# Reshaping a minibinder against Cas2, one swap at a time

The binder covered a varied stretch of the target's surface: β-strands bearing hydrophobic side chains, a loop rich in tyrosine, and a charged region that ran from a group of acidic residues to a nearby helix. That surface belonged to the CRISPR-associated endoribonuclease Cas2 from Thomasclavelia, and the binder was an 86-residue miniprotein that met it with two helices. All structures and outcomes described here were computed, and none was measured in an experiment.

Target sequence: MKIKNYNYVIVCYDIGEKRVNKIFKICKKYLPHYQYSIFKGPITPSKLILLKKELQKAINKKEDCVSIIKLQSEDSFDEEVLGSQKEENKDSLII

Starting binder: PSPAERLVARLDKKILPLRRKKSRGMIEMVMLMIAVAQNPGSGTAPAKKRRIRELDREVGRLFPIVDGLNAQNRAAEAIVRAERAQ

Backbone model:
């Protein structure tokens, strides 16, 4: 599997309510918000390292989960929009 | 325990399984989207797309439910904090 030459990621998280706003703000510094608790877009490996470090400091390792899916490029991901295309940059992901 | 403390405990027990269901749905949806993107001509792609639509509806349904329960829990926790500050 050729994941080490990645330029695109998908970040999906399950974070407790007390921390979810902080995690959203951290992710938003590096990636565009997609919908729900999902961020996706291009990112350099060096920027991903920084993102991961910030997330590691902010999560509760016993309760929270962050899934990071690395893709070689955006071409490895075919976007399918379900529902309306309206959930940009909203607080609707507070859980 | 106080009434507010009991409510926090009940809400915590109710919130966690719903949050997990929502999160599992989101993760499955993302993994299906990736599978479709990597092999769009697959004979199984239509079934995966149908499953993605089902998951989107379920996750979308769960978001406001969990949000509402979290709001109740925040209010109850604020009462507990006030009781303990006395």
């Amino acid at each position: 599997m050729k994941i080490k030459n990645y330029n695109y990621v998908i970040v999906c998280y399950d974070i407790g309510e007390k921390r979810v706003n902080k995690i959203f703000k951290i992710c938003k510094k590096y990636l565009p918000h997609y919908q729900y608790s999902i961020f996706k877009g291009p990112i350099t490996p060096s920027k991903l390292i920084l993102l991961k470090k910030e997330l590691q400091k902010a999560i509760n390792k016993k309760e929270d989960c962050v899934s990071i899916i690395k893709l070689q490029s955006e071409d490895s991901f075919d976007e399918e929009v379900l529902g309306s295309q309206k959930e940009e940059n909203k607080d609707s992901l507070i859980i | 325990p106080s009434p507010a403390e009991r409510l926090v405990a009940r809400l915590d027990k109710k919130i966690l399984p719903l949050r997990r269901k929502k999160s599992r749905g989101m993760i499955e949806m993302v993994m299906l989207m990736i599978a479709v993107a990597q092999n769009p001509g697959s004979g199984t792609a239509p079934a995966k797309k149908r499953r993605i639509r089902e998951l989107d509806r379920e996750v979308g349904r769960l978001f406001p439910i969990v949000d509402g329960l979290n709001a109740q829990n925040r209010a109850a926790e604020a009462i507990v904090r006030a009781e303990r500050a006395q």

In the starting model, the binder's first helix placed R19 and R20 against the target's D14 and E63. Further along, it laid M26, M29, V30, M31, M33 and I34 over a patch that included the target's I10, Y34, Y36, I38, I69 and F77. The second helix met the target's Y36 through D56, V59 and F63, then paired R74 with the target's E17 and E77 with its K18.

Each variant carried one swap in the binder and was compared with the current lead, the best design up to that point.

## R19F

Replacing R19 in the first helix with phenylalanine made the modelled interaction weaker. The arginine had packed against the target's D14, formed salt bridges with D14 and E63, and hydrogen-bonded to the backbone of E63. Phenylalanine has neither a charge nor a side-chain hydrogen-bond donor, so it probably left this acidic site without a suitable partner. The variant could not be placed reliably on the target, and the starting design remained the lead.

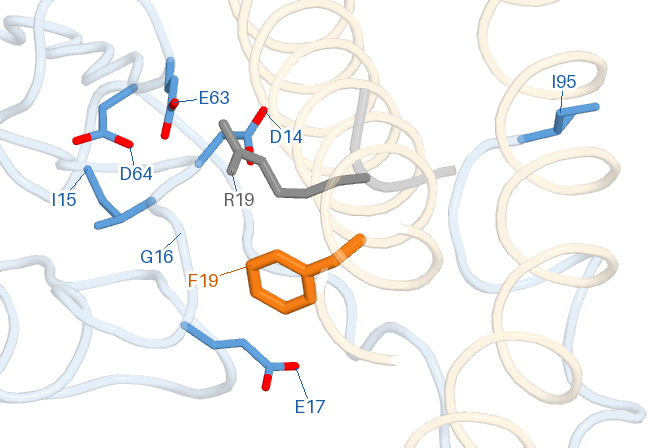
R19F near the target's D14, E63 and D64, with the old side chain in gray, the new one in orange and target residues in blue. These views use one predicted model apiece and draw its polar contacts as dashes; the text follows the consensus of the predictions, so the two can differ.

## Q38M

With methionine in place of Q38, also in the first helix, the binder was predicted to bind more weakly. The glutamine had only grazed the target's S76, and the variant gave no dependable model of the complex. A polar side chain may suit this edge of the interface better than a hydrophobic one, but so faint a contact does not explain the result. Q38 was retained.

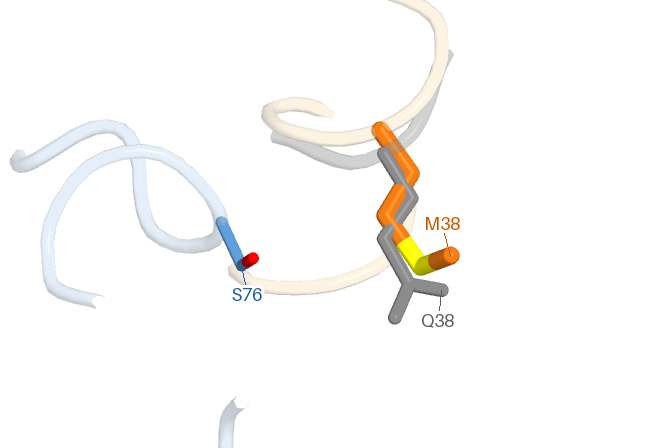
Q38M beside the target's S76, with the variant laid onto the earlier design's pose.

## V59I

The modelled interaction grew stronger when V59 in the second helix became isoleucine. Both residues packed against the target's Y36. Isoleucine keeps valine's branch at the β-carbon and adds one carbon, which plausibly gave a closer fit to the tyrosine ring. The gain came even though the binder's R19 lost its salt bridge to the target's E63, and its I34 stopped packing on the target's I10. V59I became the current lead.

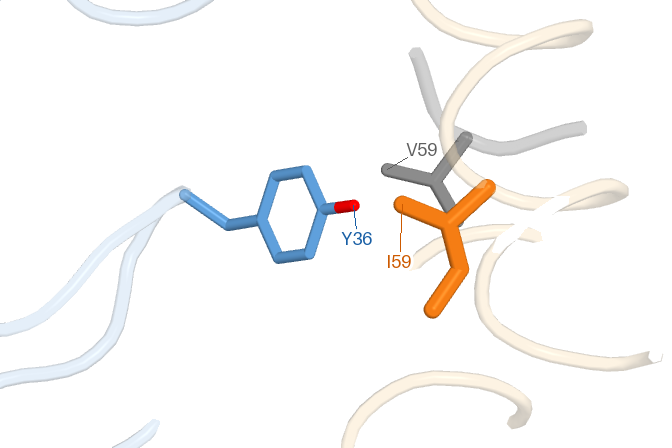
V59I next to the target's Y36.

## L16F

Swapping L16 in the first helix for phenylalanine left predicted binding about the same. Leucine had just brushed the target's E63, and the larger ring did no more. A glutamate offers little for either hydrophobic side chain to pack against, which may be why the extra bulk brought nothing. The lead kept its leucine.

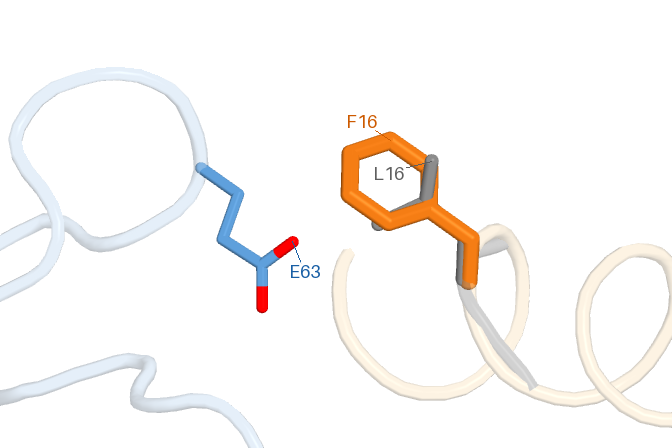
L16F near the target's E63, with the old binder laid onto the new pose.

## S42G

Glycine in place of S42, in a loop of the binder, gave a variant predicted to bind more tightly. Neither residue made a lasting contact with the target, so the contacts leave the gain unexplained. Glycine can adopt backbone angles that are awkward for other residues, and it may have eased the turn between the helices. S42G joined V59I in the current lead.

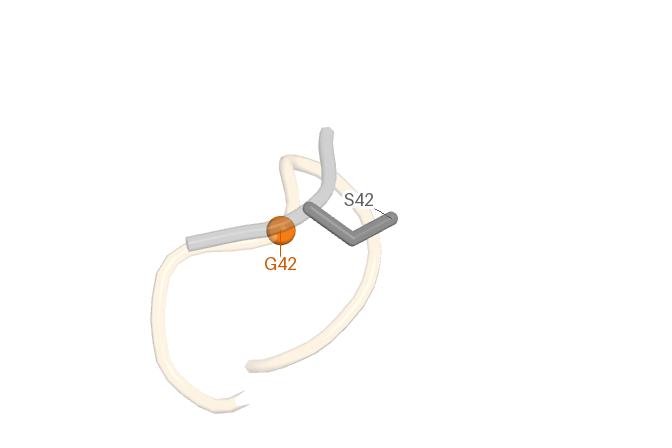
S42G, with no target residue close enough to be drawn.

## R20K

Exchanging R20 in the first helix for lysine made the modelled interaction much weaker. Lysine preserved the salt bridge with the target's D14 but lost the arginine's hydrogen bond to the backbone of E63. The neighbouring R19 also lost a salt bridge that it had been making with the target's D64, while the binder's I34 gained packing on the target's F77.

Positive charge alone was evidently not enough. Arginine's flat guanidinium group can donate hydrogen bonds to well-separated partners, and lysine's single amino group probably could not span the same ones. The swap was dropped.

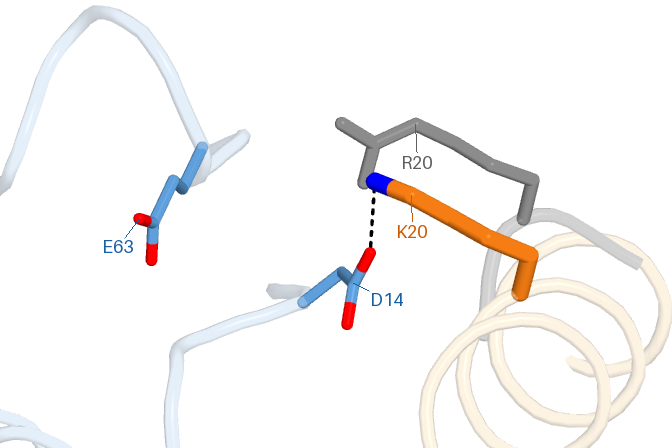
R20K beside the target's D14 and E63.

## R19P

With proline at position 19, the binder was predicted to bind far more weakly. In the current lead, R19 packed on the target's D14, paired with D14 and D64, and hydrogen-bonded to the E63 backbone. Proline cannot supply those polar interactions, and it also tends to disrupt helices because its backbone nitrogen has no hydrogen to donate. Both effects may have contributed. No trustworthy binding pose emerged, and the arginine stayed.

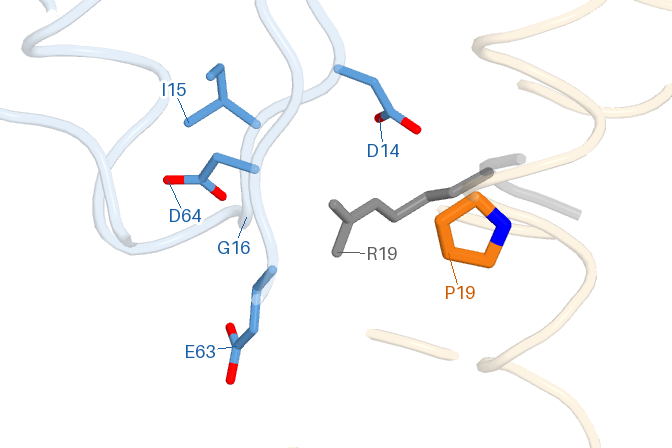
R19P near the target's D14, E63 and D64.

## R74F

Turning R74 in the second helix into phenylalanine sharply weakened the modelled interaction. The arginine had formed a salt bridge with E17 on the target's helix, and without it the binder's position on the target became uncertain. An aromatic ring cannot balance a carboxylate's charge, so the result suggests that this ion pair helped secure the second helix. The lead was unchanged.

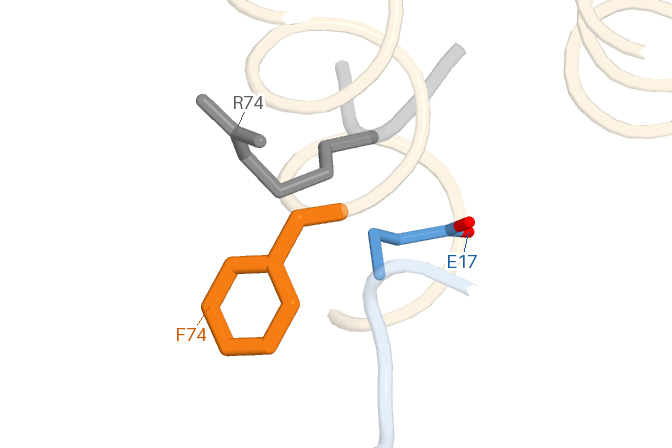
R74F near the target's E17.

## I59L

Leucine in place of I59 was predicted to make binding much weaker. It still packed against the target's Y36, but the binder shifted. Its R19 lost the salt bridge to the target's D64, its M31 left the target's I69, and its E77 no longer paired with the target's K18.

Leucine and isoleucine have the same atoms, but leucine branches one carbon further from the backbone. Together with the valine result, this suggests that the site favored a β-branched shape, filled best by isoleucine, and that a small misfit could disturb distant contacts. I59 was kept.

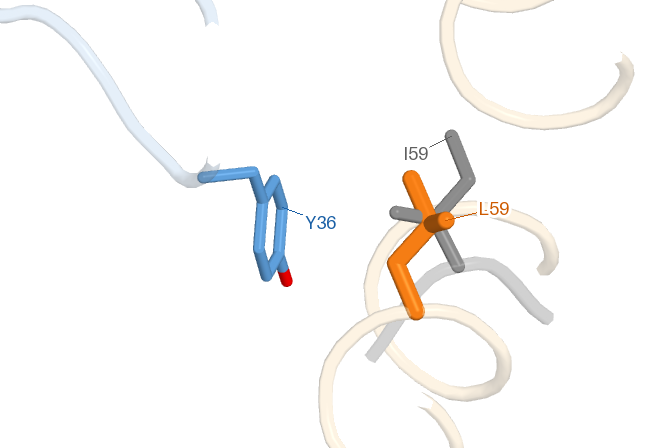
I59L against the target's Y36.

## R53S

The modelled interaction weakened when R53 in the second helix was shortened to serine. Neither side chain held a consistent contact with the target, so no direct explanation was visible. Serine favors helices less than arginine does, and the swap also removed positive charge from a binder facing several acidic residues, but these are only possible causes. The variant was set aside.

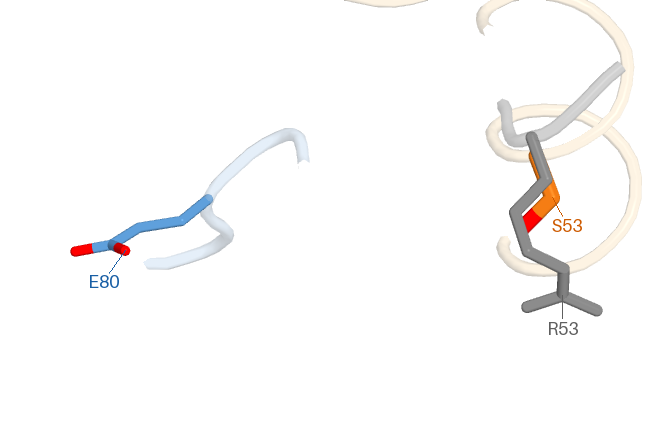
R53S, shown with the target's E80.

## K22R

Changing K22 in the first helix to arginine produced a variant predicted to bind more tightly. The lysine had made no stable contact with the target, whereas the arginine formed a salt bridge with D14, joining the binder's R19 and R20 at that residue. Its longer reach and broader charged tip probably made this possible. The pose also moved, and the binder's I34 gained packing on the target's L71, so the benefit may not have come from the salt bridge alone. The current lead now carried V59I/S42G/K22R.

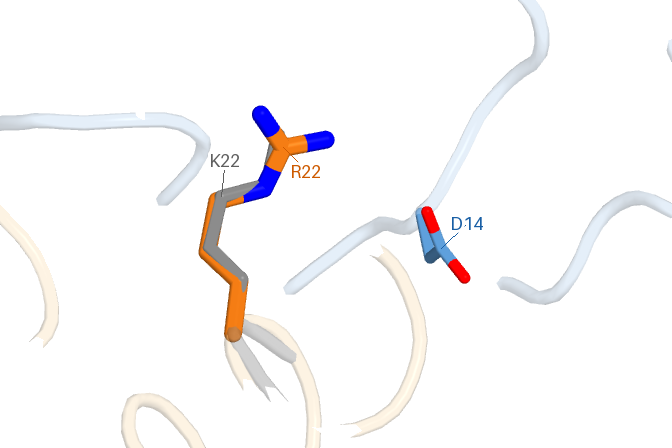
K22R beside the target's D14, with the old binder laid onto the new pose.

## R22Q

Glutamine at the same position made the modelled interaction far weaker. Where R22 had paired with the target's D14, the shorter, neutral glutamine could not form a salt bridge, and the variant lacked a reliable pose. Of the three residues seen here, arginine fared best, which is consistent with a preference for both positive charge and reach. R22 remained in the lead.

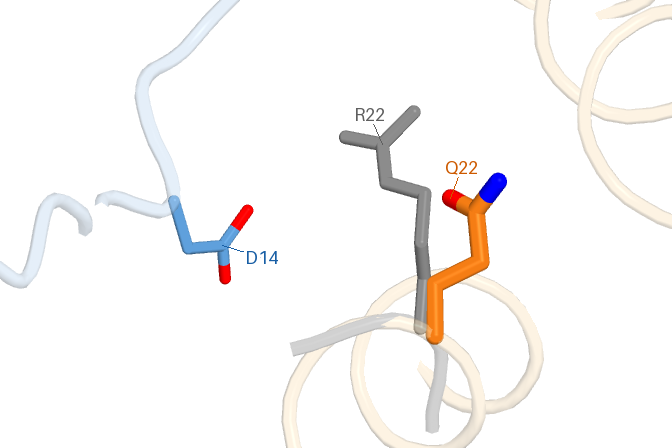
R22Q near the target's D14, with the variant laid onto the earlier design's pose.

## G60L

Predicted binding was essentially unchanged when G60 in the second helix became leucine. Glycine had scarcely reached the target's Y36, while leucine packed against it and the binder moved. The binder's R19 gained a salt bridge with the target's E63, and its V30 gained packing on the target's I69. At the same time, R22 lost its salt bridge to the target's D14, and I34 lost contact with the target's I10. These gains and losses may have offset each other, and the swap was not carried forward.

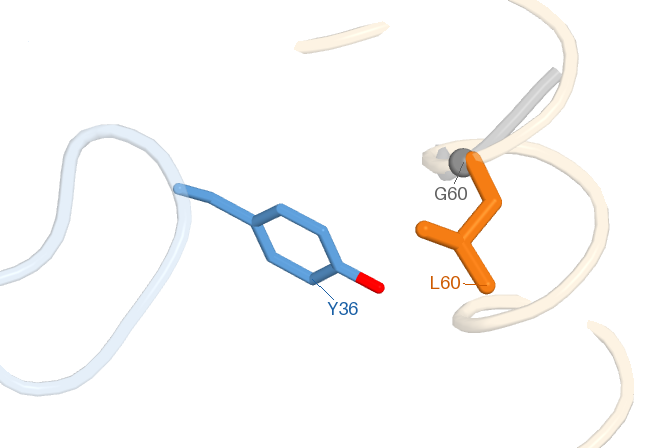
G60L next to the target's Y36, with the old binder laid onto the new pose.

## Q38N

Shortening Q38 to asparagine made no appreciable difference to the modelled interaction. In this lead the glutamine had no persistent target contact, and asparagine only skimmed the target's D75. Since methionine had fared worse than glutamine in an earlier design, polarity may have mattered more than length here, although the evidence is thin. The lead kept Q38.

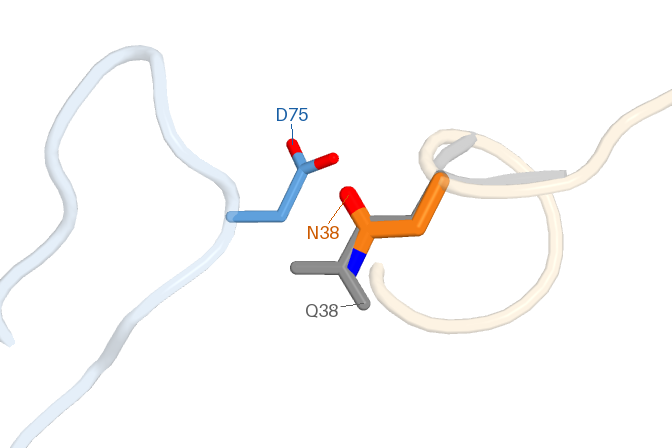
Q38N near the target's D75, with the old binder laid onto the new pose.

## K48N

With asparagine replacing K48 in the second helix, the binder was predicted to bind about as tightly as before. The pose shifted, but neither residue engaged the target steadily. Unlike R53S, this swap removed a positive charge at no evident cost, which argues against overall charge as a sufficient explanation for that earlier result. The lysine was left in place.

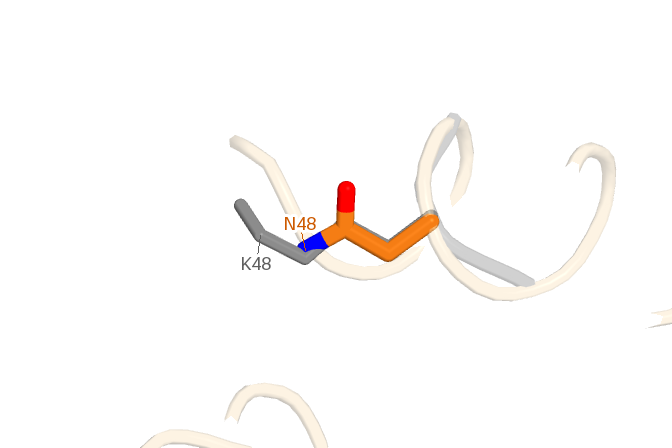
K48N, with the old binder laid onto the new pose and no target residue close enough to be drawn.

## S23F

Enlarging S23 in the first helix to phenylalanine strengthened the modelled interaction. Serine had packed only against the target's D14. As the binder adjusted its pose, phenylalanine kept that contact and also reached C12, Y13 and C65 on the target's strands. The ring probably covered largely nonpolar surface that serine had been too small to use.

Phenylalanine had not helped at binder positions 16, 19 or 74, where the original residues faced acidic partners. Here it had cysteines and a tyrosine to rest against. S23F was added to the current lead.

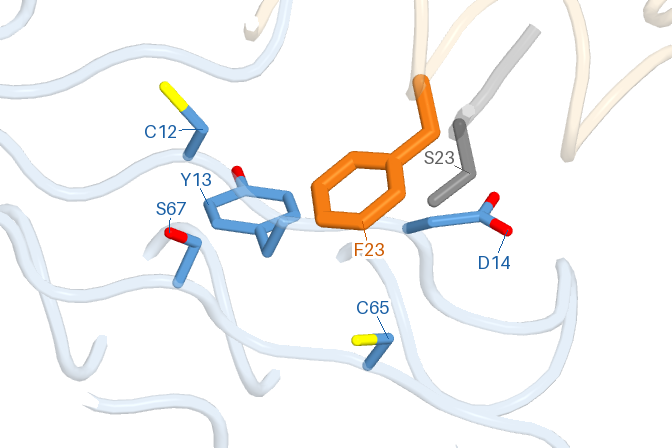
S23F among the target's C12, Y13, D14, C65 and S67.

## R19L

Putting leucine at position 19 gave a variant predicted to bind much more weakly. By now R19 packed on the target's D14, formed salt bridges with D14 and D64, and hydrogen-bonded to the backbones of D14 and E63. With leucine, no convincing pose was found. Leucine is comfortable in helices, so the likeliest cause common to the phenylalanine, proline and leucine results was the loss of arginine's charge and hydrogen bonds. The swap was discarded.

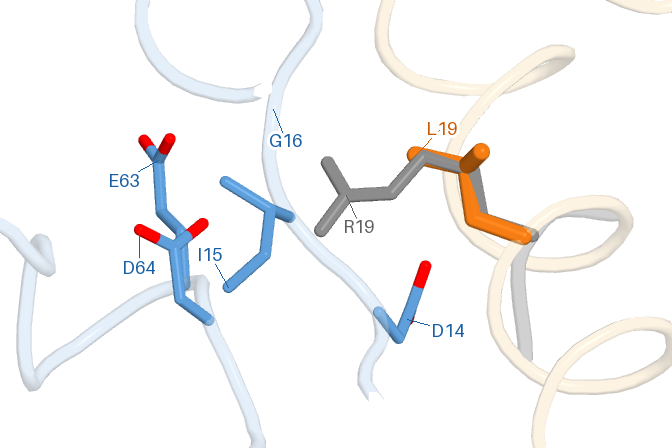
R19L near the target's D14, E63 and D64, with the variant laid onto the earlier design's pose.

## D56L

The modelled interaction became weaker when D56 in the second helix was replaced by leucine. The aspartate side chain had hydrogen-bonded to the target's Q35 and Y36. Leucine kept only a backbone hydrogen bond with Y36, and the binder shifted, bringing its I34 against the target's F77. That added packing apparently did not make up for the lost polar contacts. The lead retained D56.

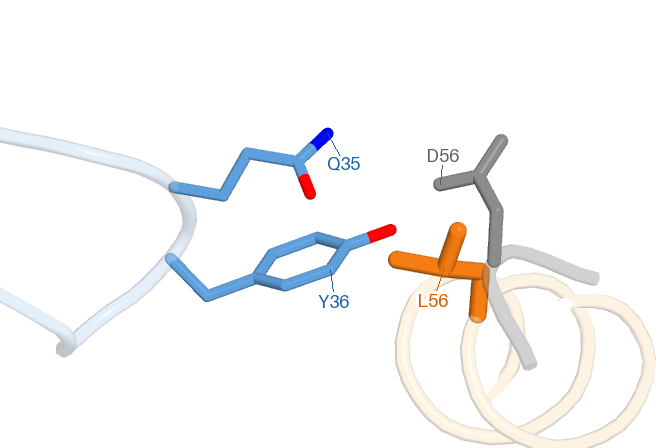
D56L beside the target's Q35 and Y36.

## The resulting design

The best design overall carried K22R/S23F/S42G/V59I. It was predicted to bind far more tightly than the starting binder, and its interface was modelled with confidence.

Final binder: PSPAERLVARLDKKILPLRRKRFRGMIEMVMLMIAVAQNPGGGTAPAKKRRIRELDREIGRLFPIVDGLNAQNRAAEAIVRAERAQ

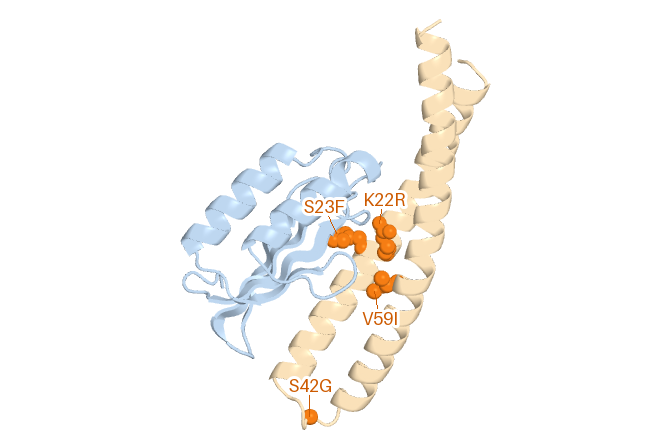
The whole final complex, with the target in pale blue, the binder in pale orange and the side chains that differ from the start as orange spheres.

## What this target wants from a binder

At the target's acidic D14, E63 and D64, the predictions favored arginines at binder positions 19, 20 and 22. Uncharged replacements at 19 and 22 were costly, and lysine fell short of arginine at 20 and 22. The target's E17 likewise favored arginine over phenylalanine at binder position 74.

On the strands, the models favored a large aromatic side chain at binder position 23, against the target's C12, Y13 and C65. The binder's M26, I27, M29, V30, M31, M33 and I34 continued the hydrophobic face across the strands and the tyrosine loop, though none was varied. Around the target's Y36, the preferred arrangement combined β-branched isoleucine at binder position 59 with a hydrogen-bonding aspartate at 56. Away from direct contact, the predictions preferred glycine to serine at binder position 42 and arginine to serine at 53, for reasons that remained unclear.

The predictions argued against trading salt bridges or hydrogen bonds for hydrophobic bulk, and against assuming that lysine can stand in for arginine, or leucine for isoleucine. They favored added bulk where it had nonpolar surface to cover and left the surrounding charged contacts intact.